# Varying a minibinder against nucleoid-associated protein GYA57_11860

The surface this binder covers runs from a loop near the target's N-terminus along a helix that mixes phenylalanines and aliphatic side chains with glutamines. It also takes in part of a later helix and the loop that follows. The target is the nucleoid-associated protein GYA57_11860 from Myxococcia, and our 87-residue minibinder meets it mainly through binder helices 3 and 4.

Target sequence: MTKPGRGFTGGFAEFQRQAMRIQRKLETLQEELKTRQQEATVGGGKVTAVVSGGKEVVSVRIDPSMLKPEEAEMLQDMVVSAVNAALKKVDEMIDAETNKITGGLKIPGLT

Starting binder: SFFERIVEILENEVKTKEELIKALKELIEEAKKMPGSPDTLLLEKVAKQMLMMLEMNEYISEDDLQSMIKFAVKMIKFYIKFLEENQ

Predicted starting complex, target first:
Amino acid sequence: MTKPGRGFTGGFAEFQRQAMRIQRKLETLQEELKTRQQEATVGGGKVTAVVSGGKEVVSVRIDPSMLKPEEAEMLQDMVVSAVNAALKKVDEMIDAETNKITGGLKIPGLT
Amino acid sequence: SFFERIVEILENEVKTKEELIKALKELIEEAKKMPGSPDTLLLEKVAKQMLMMLEMNEYISEDDLQSMIKFAVKMIKFYIKFLEENQ
Repeated sequence: MTKPGRGFTGGFAEFQRQAMRIQRKLETLQEELKTRQQEATVGGGKVTAVVSGGKEVVSVRIDPSMLKPEEAEMLQDMVVSAVNAALKKVDEMIDAETNKITGGLKIPGLT
Repeated sequence: SFFERIVEILENEVKTKEELIKALKELIEEAKKMPGSPDTLLLEKVAKQMLMMLEMNEYISEDDLQSMIKFAVKMIKFYIKFLEENQ
């Protein structure tokens, strides 16, 4: 049974502080991740896509050798593949960075 | 959404320990339905810890009850913001 204004309140205040610390770290990380980029190449470097942590395509670079009419369908497929591969890397980056912060969530008491 | 609804309940309808326990249990069950994202895990962990504290203490002061309600609302609002930014 808790005493008024002491044991329970003090324990809850510390719990609140720890949870807010984790939340602030997640918020900061989310903002920082939006500025990070990942790139993927396909076709041995013929197509490179760059995607941001905000999941926006930043750039696509195409080797001039692929700018031939007879290569158009393959080029389209390579662009799709490069963009999707870069998006996957962004997802993996976000997951990895957030898991570093939430490692304490599996421990009782949020320590 | 469910999370917006439970914020309204916590802010306007929860007055007792038993009502807070009920709200936290519903929050935990709904959070379990979400994929295990870091923000979902934080919300679930916070709700479970608050529930444990309520169930382990026969009596809760009005100040502690209000502090817990306010904190639950704060944490859910952070989660709602996360959902809106990652849709």

None of these binders has been made or assayed, so every structure and binding effect is a prediction. Each round mutates the working design, meaning the best binder so far, and compares the variant with it. All mutations are in the binder.

## Round 1: Phe82→Tyr

Q: Phe82, on helix 4, only grazes the target's Gln30. What does adding a hydroxyl do?

A: The mutation is predicted to be neutral. Tyr82 sits more fully against Gln30, but the closer contact brings no clear advantage, and the starting binder remains the working design.

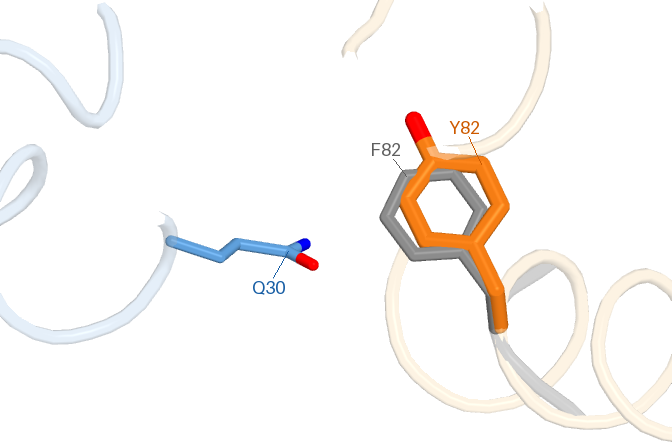
Phe82→Tyr beside target Gln30, with the old side chain in gray, the new one in orange and the target in blue. Throughout, dashed lines are the polar contacts of just the one model drawn; the discussion ignores those that don't recur across predictions.

## Round 2: Leu42→Phe

Q: Leu42, on helix 3, rests against the target's Ile22, Gln23 and Leu26. How does an aromatic ring fare here?

A: The variant is predicted to bind better and becomes the working design. Phe42 keeps those neighbors and also reaches target Ala19 and Thr102. The larger side chain probably fills the space between the two target helices more completely.

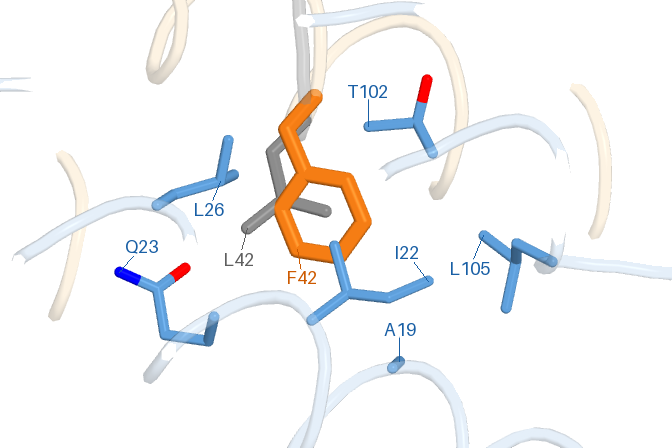
Leu42→Phe among target Ala19, Ile22, Gln23, Leu26 and Thr102.

## Round 3: Phe42→Asn and Ile60→Ala

Q: Phe42 bridges two target helices, while Ile60, in a binder loop, touches target Phe8. What happens when both shrink?

A: The pair ranks far worse and is dropped. No reliable bound arrangement emerges, so there are no new contacts to read. Lost hydrophobic surface is a plausible cause, though the two effects cannot be separated.

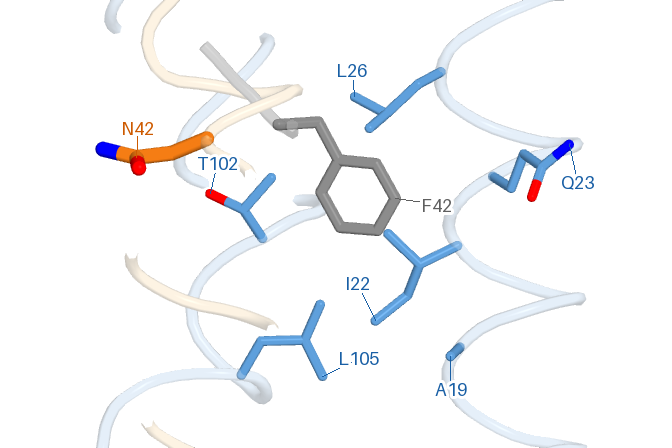
Phe42→Asn with target Ala19, Ile22, Gln23, Leu26 and Thr102.

## Round 4: Tyr59→Glu

Q: Tyr59 lies in a binder loop and has no consistent target partner in the working design. Does a negative charge there matter?

A: The ranking is about the same, so Tyr59 stays. Glu59 also makes no lasting contact, which probably explains the indifference.

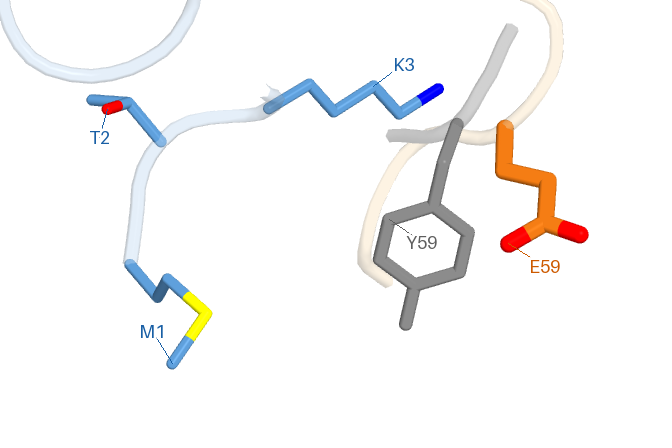
Tyr59→Glu with target Met1, Thr2 and Lys3.

## Round 5: Lys45→Asp

Q: Lys45, on helix 3, lies along the target's Thr102 and Leu105. What comes of a shorter side chain with the opposite charge?

A: The mutation is predicted to be deleterious and is not kept. Asp45 scarcely reaches either residue, although binder Phe42 picks up Leu105. Lysine's long hydrocarbon stem likely supplies packing that aspartate cannot, and the charge reversal may contribute too.

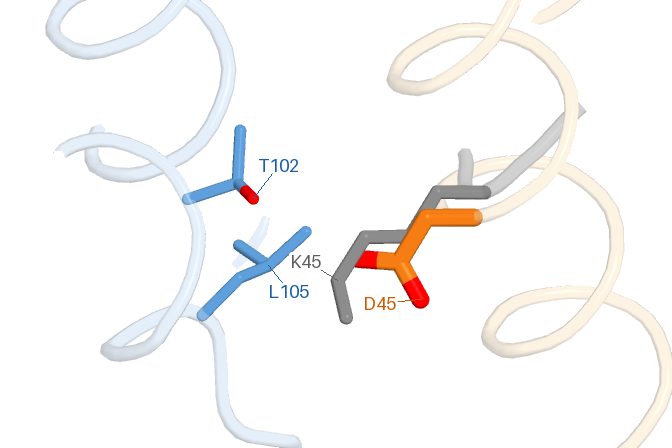
Lys45→Asp beside target Thr102 and Leu105.

## Round 6: Asn86→Asp

Q: Near the end of helix 4, Asn86 brushes the target's Gln30 and Lys34. How does its acidic counterpart compare?

A: It performs about equally in silico, and Asn86 remains. Asp86 makes only glancing contact with Lys34. Opposite charges can attract, but this pair seems too loosely engaged to matter.

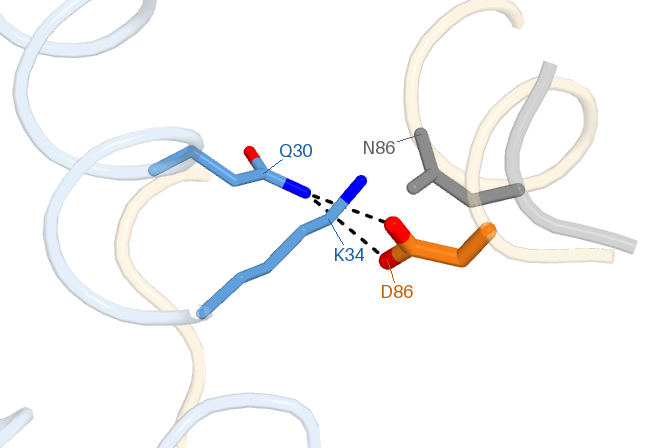
Asn86→Asp near target Gln30 and Lys34.

## Round 7: Pro38→His and Lys74→Trp

Q: Pro38, on helix 3, contacts target Leu29, Ile94 and Thr98, while Lys74, on helix 4, meets target Met20. What do two aromatic replacements do?

A: Together they underperform in silico, and neither is carried forward. Trp74 touches target Met20 and Gln23, but His38 retains only Thr98. Along binder helix 3, Leu41, Lys45 and Met52 lose target Thr98, Thr102 and Ile107, respectively. That helix may be seated less well, though either mutation could be responsible.

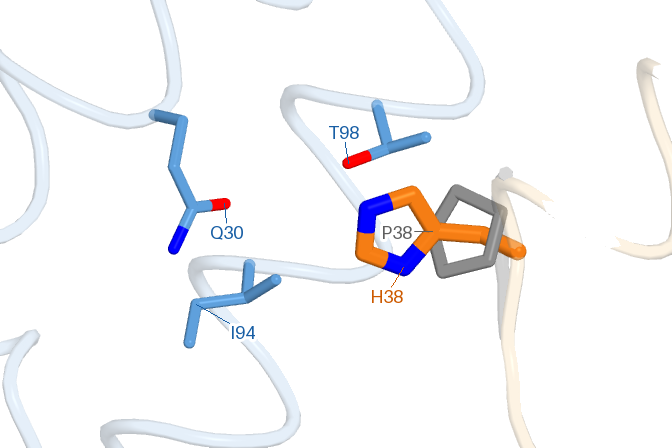
Pro38→His with target Gln30, Ile94 and Thr98.

## Round 8: Met68→Leu

Q: Met68, on helix 4, touches the target's Phe8 and Phe12. Is leucine interchangeable with it?

A: The variant is expected to be a weaker binder, so Met68 stays. Leu68 holds Phe12 but loses Phe8, and binder Met50 also parts from Phe12. Leucine is hydrophobic too, so the difference probably lies in the reach and flexibility of methionine's unbranched chain.

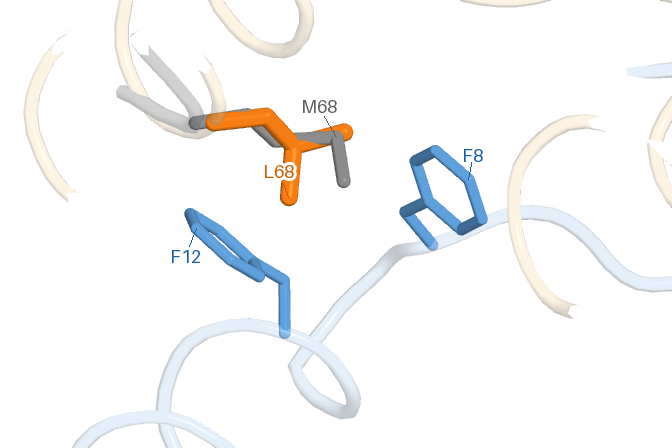
Met68→Leu beside target Phe8 and Phe12.

## Round 9: Phe71→Met

Q: Phe71, on helix 4, spans the target's Phe12, Phe15, Gln16, Ala19 and Met20. What if a flexible chain replaces the ring?

A: This variant ranks worse and is set aside. Met71 no longer reaches Ala19 or Met20, and binder Met50 loses target Phe12. A broad ring appears to cover this stretch of helix better than a narrow chain.

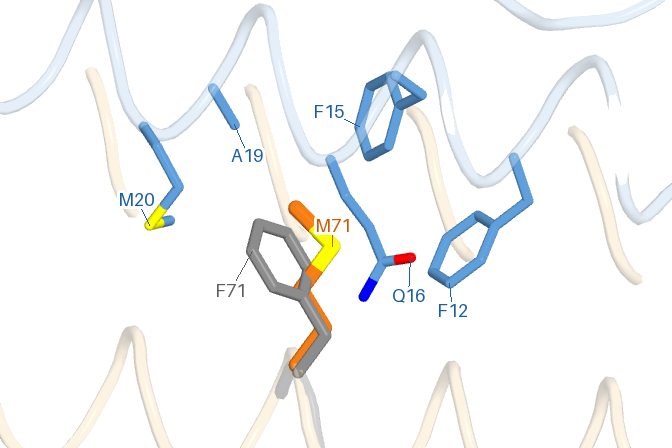
Phe71→Met with target Phe12, Phe15, Gln16, Ala19 and Met20.

## Round 10: Asp64→Glu and Met75→His

Q: On helix 4, Asp64 touches target Phe8 and hydrogen-bonds to target Thr9, while Met75 skims target Met20 and Gln23. What follows from changing both?

A: The combination is predicted to be neutral and is not adopted. Glu64 instead contacts target Gly7 and hydrogen-bonds to the Phe8 backbone, while His75 just brushes Gln23. Elsewhere, binder Pro38 gains target Leu26 and binder Phe71 loses target Phe15. These exchanges may roughly cancel.

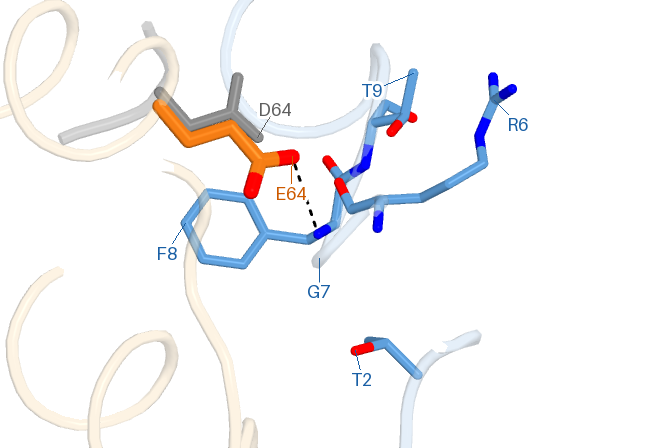
Asp64→Glu near target Gly7, Phe8 and Thr9.

## Round 11: Phe42→Asn and Met75→Tyr

Q: Phe42 sits among target Ala19, Ile22, Gln23, Leu26 and Thr102, whereas Met75 only skirts target Met20 and Gln23. What if the first position gives up a ring and the second acquires one?

A: The variant is predicted to bind far worse and is discarded. It cannot be placed on the target with confidence. Phe42→Asn is shared with round 3, making it the likelier cause, although neither round tests it alone.

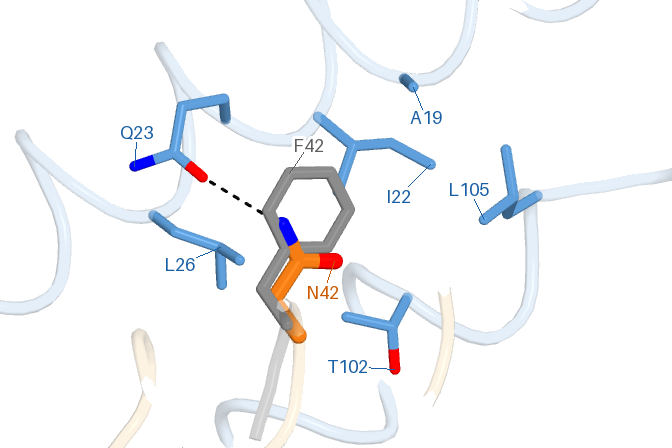
Phe42→Asn shown with target Ala19, Ile22, Gln23, Leu26 and Thr102.

## Round 12: Asp39→Gln

Q: Asp39, on helix 3, has only marginal contact with target Gln23 and Gln30 in the working design. How does a longer, uncharged side chain do?

A: The mutation is predicted to be beneficial and joins the working design. Gln39 settles against Gln30. Its extra length probably closes the gap, and an amide suits this polar neighbor.

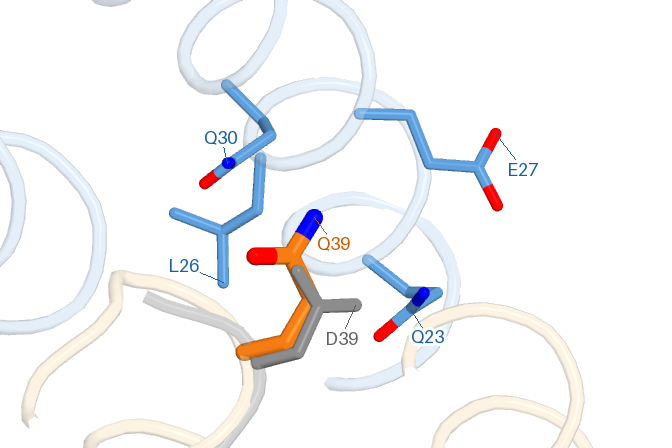
Asp39→Gln with target Gln23, Leu26, Glu27 and Gln30.

## Round 13: Lys74→Arg

Q: Lys74 leans on the target's Met20. Does a different positive side chain change anything?

A: The two designs rank about level, and Lys74 is retained. Arg74 makes the same contact, presumably because both residues offer methionine a similar hydrocarbon stem.

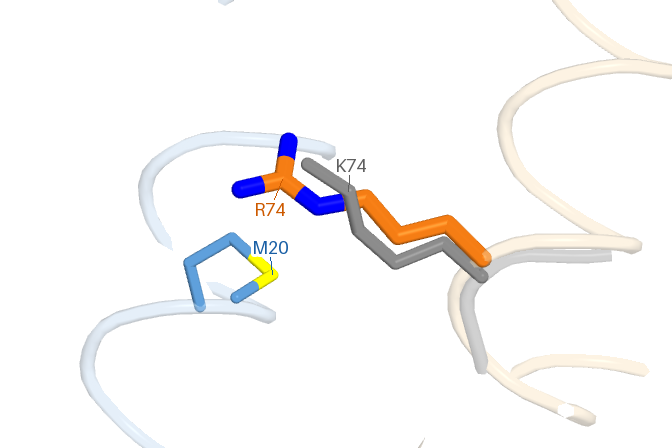
Lys74→Arg beside target Met20.

## Round 14: Lys74→Val

Q: What if Lys74, still against target Met20, becomes short, branched and uncharged?

A: Predicted binding is essentially unchanged, and the working design stands. Val74 hardly reaches Met20, suggesting that this contact contributes little, perhaps because binder Phe71 also covers that methionine.

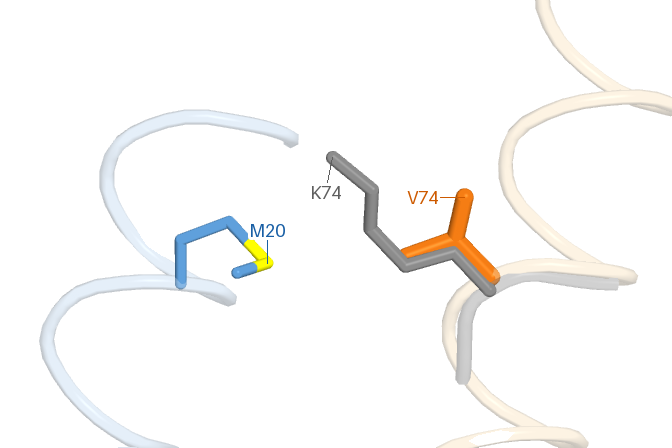
Lys74→Val beside target Met20.

## Round 15: Phe71→Asn

Q: Phe71 covers target Phe12, Phe15, Gln16, Ala19 and Met20. How does a small amide fare in its place?

A: It ranks far worse, so Phe71 stays. Asn71 keeps only Phe12 and Gln16, while binder Ser67 loses target Phe12 and binder Met52 loses target Ile107. Phenylalanine, methionine and asparagine thus fall in an order suggesting that both size and hydrophobicity count here.

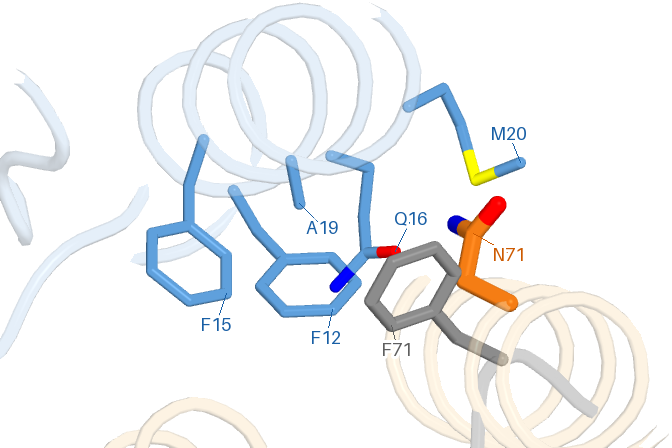
Phe71→Asn with target Phe12, Phe15, Gln16, Ala19 and Met20.

## Round 16: Phe42→Asp

Q: Phe42 occupies the site around target Ala19, Ile22 and Leu26. What does aspartate do there, with nothing else changed?

A: The result is expected to be a much weaker binder and is rejected. No dependable model of the complex emerges. This time the effect belongs to position 42 alone, probably because the mutation removes the ring and presents a charge to largely nonpolar surroundings.

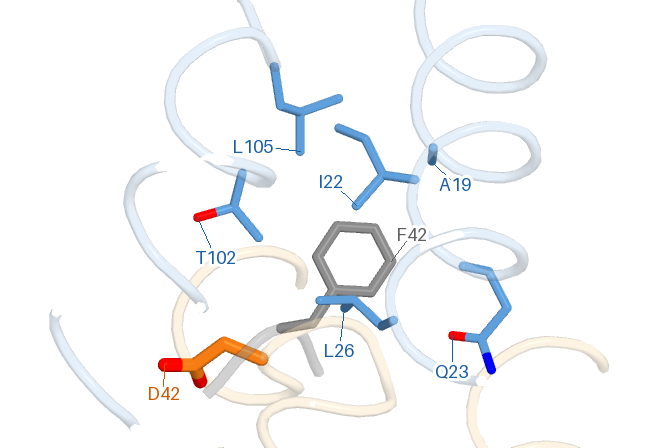
Phe42→Asp overlaid on the earlier pose, with target Ala19, Ile22, Gln23, Leu26 and Thr102.

## Round 17: Gln49→Met

Q: Gln49, on helix 3, contacts the target's Phe15, Leu105 and Ile107. What is the effect of trading its amide for a thioether?

A: The variant outperforms the working design in silico and replaces it. Met49 keeps those partners and adds target Lys106. Meanwhile, target Leu105 gains contact with binder Phe42 and loses it with binder Lys45. Methionine likely suits this greasy patch because it offers similar reach without burying a polar group.

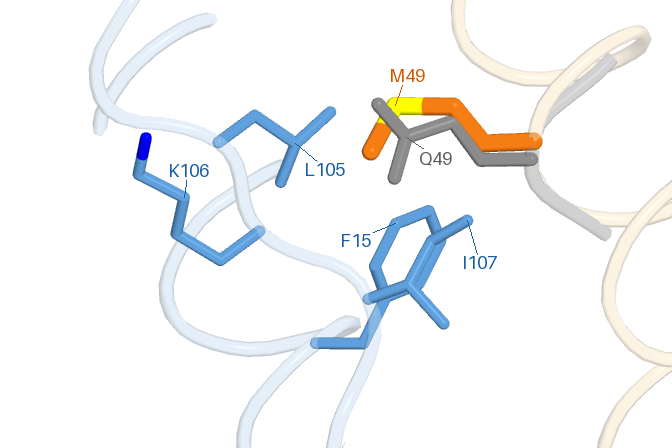
Gln49→Met among target Phe15, Leu105, Lys106 and Ile107.

## Round 18: Gly36→Arg and Tyr59→Leu

Q: In the binder's loops, Gly36 hydrogen-bonds through its backbone to target Lys55, and Tyr59 now lightly brushes target Pro4, Arg6 and Gly7. How does replacing both turn out?

A: The pair is predicted to bind better, and both mutations are kept. Arg36 preserves the backbone bond, lies against target Asp91 and Asp95, and forms a salt bridge with Asp95. Leu59 has no persistent target contact. The new charge pairing is a plausible explanation, but neither mutation is tested alone.

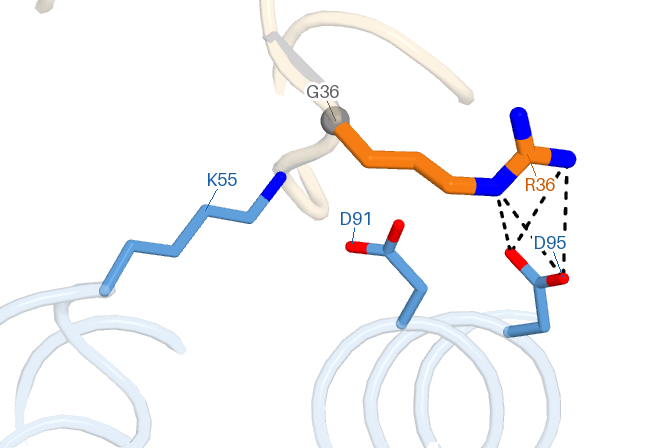
Gly36→Arg with target Lys55, Asp91 and Asp95.

## The final design

The best design of the series carries Gly36→Arg, Asp39→Gln, Leu42→Phe, Gln49→Met and Tyr59→Leu. It ranks far better than the starting binder, and its interface is predicted with confidence.

Final binder: SFFERIVEILENEVKTKEELIKALKELIEEAKKMPRSPQTLFLEKVAKMMLMMLEMNELISEDDLQSMIKFAVKMIKFYIKFLEENQ

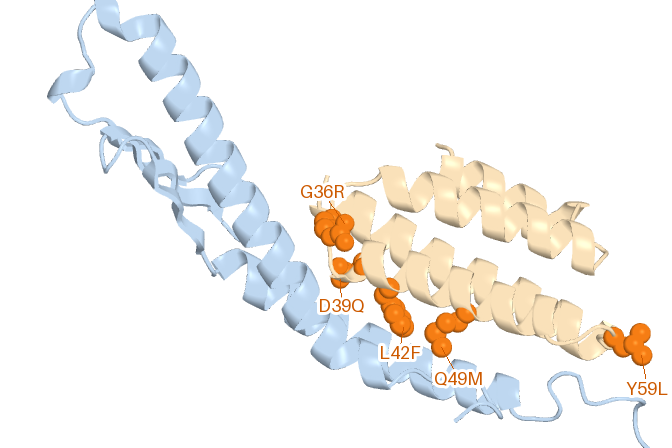
The whole final complex, with the target in pale blue, the binder in pale orange and side chains that differ from the start as orange spheres.

## What this target wants from a binder

Above all, the predictions favor phenylalanine at binder positions 42 and 71. The first bridges two target helices around Leu26 and Thr102, and the second covers the target from Phe12 to Met20. Leucine at 42 and methionine at 71 rank lower, and every variant with a small polar or acidic residue at either position ranks far lower.

Around these anchors, the models prefer long, flexible side chains. Methionine suits position 49, against target Phe15, Leu105 and Ile107, and position 68, against target Phe8 and Phe12, where even leucine is predicted to weaken binding. Lysine is preferred to aspartate at 45. Introducing histidine at 38 together with tryptophan at 74 is also disfavored.

At the polar rim, the predictions favor glutamine at binder position 39, beside target Gln30. Arginine at 36, facing target Asp91 and Asp95, looks useful too, though its support comes only in combination with leucine at 59. The single mutations at 59, 74, 82 and 86 make little difference, so those positions appear to leave a designer more freedom than the hydrophobic center does.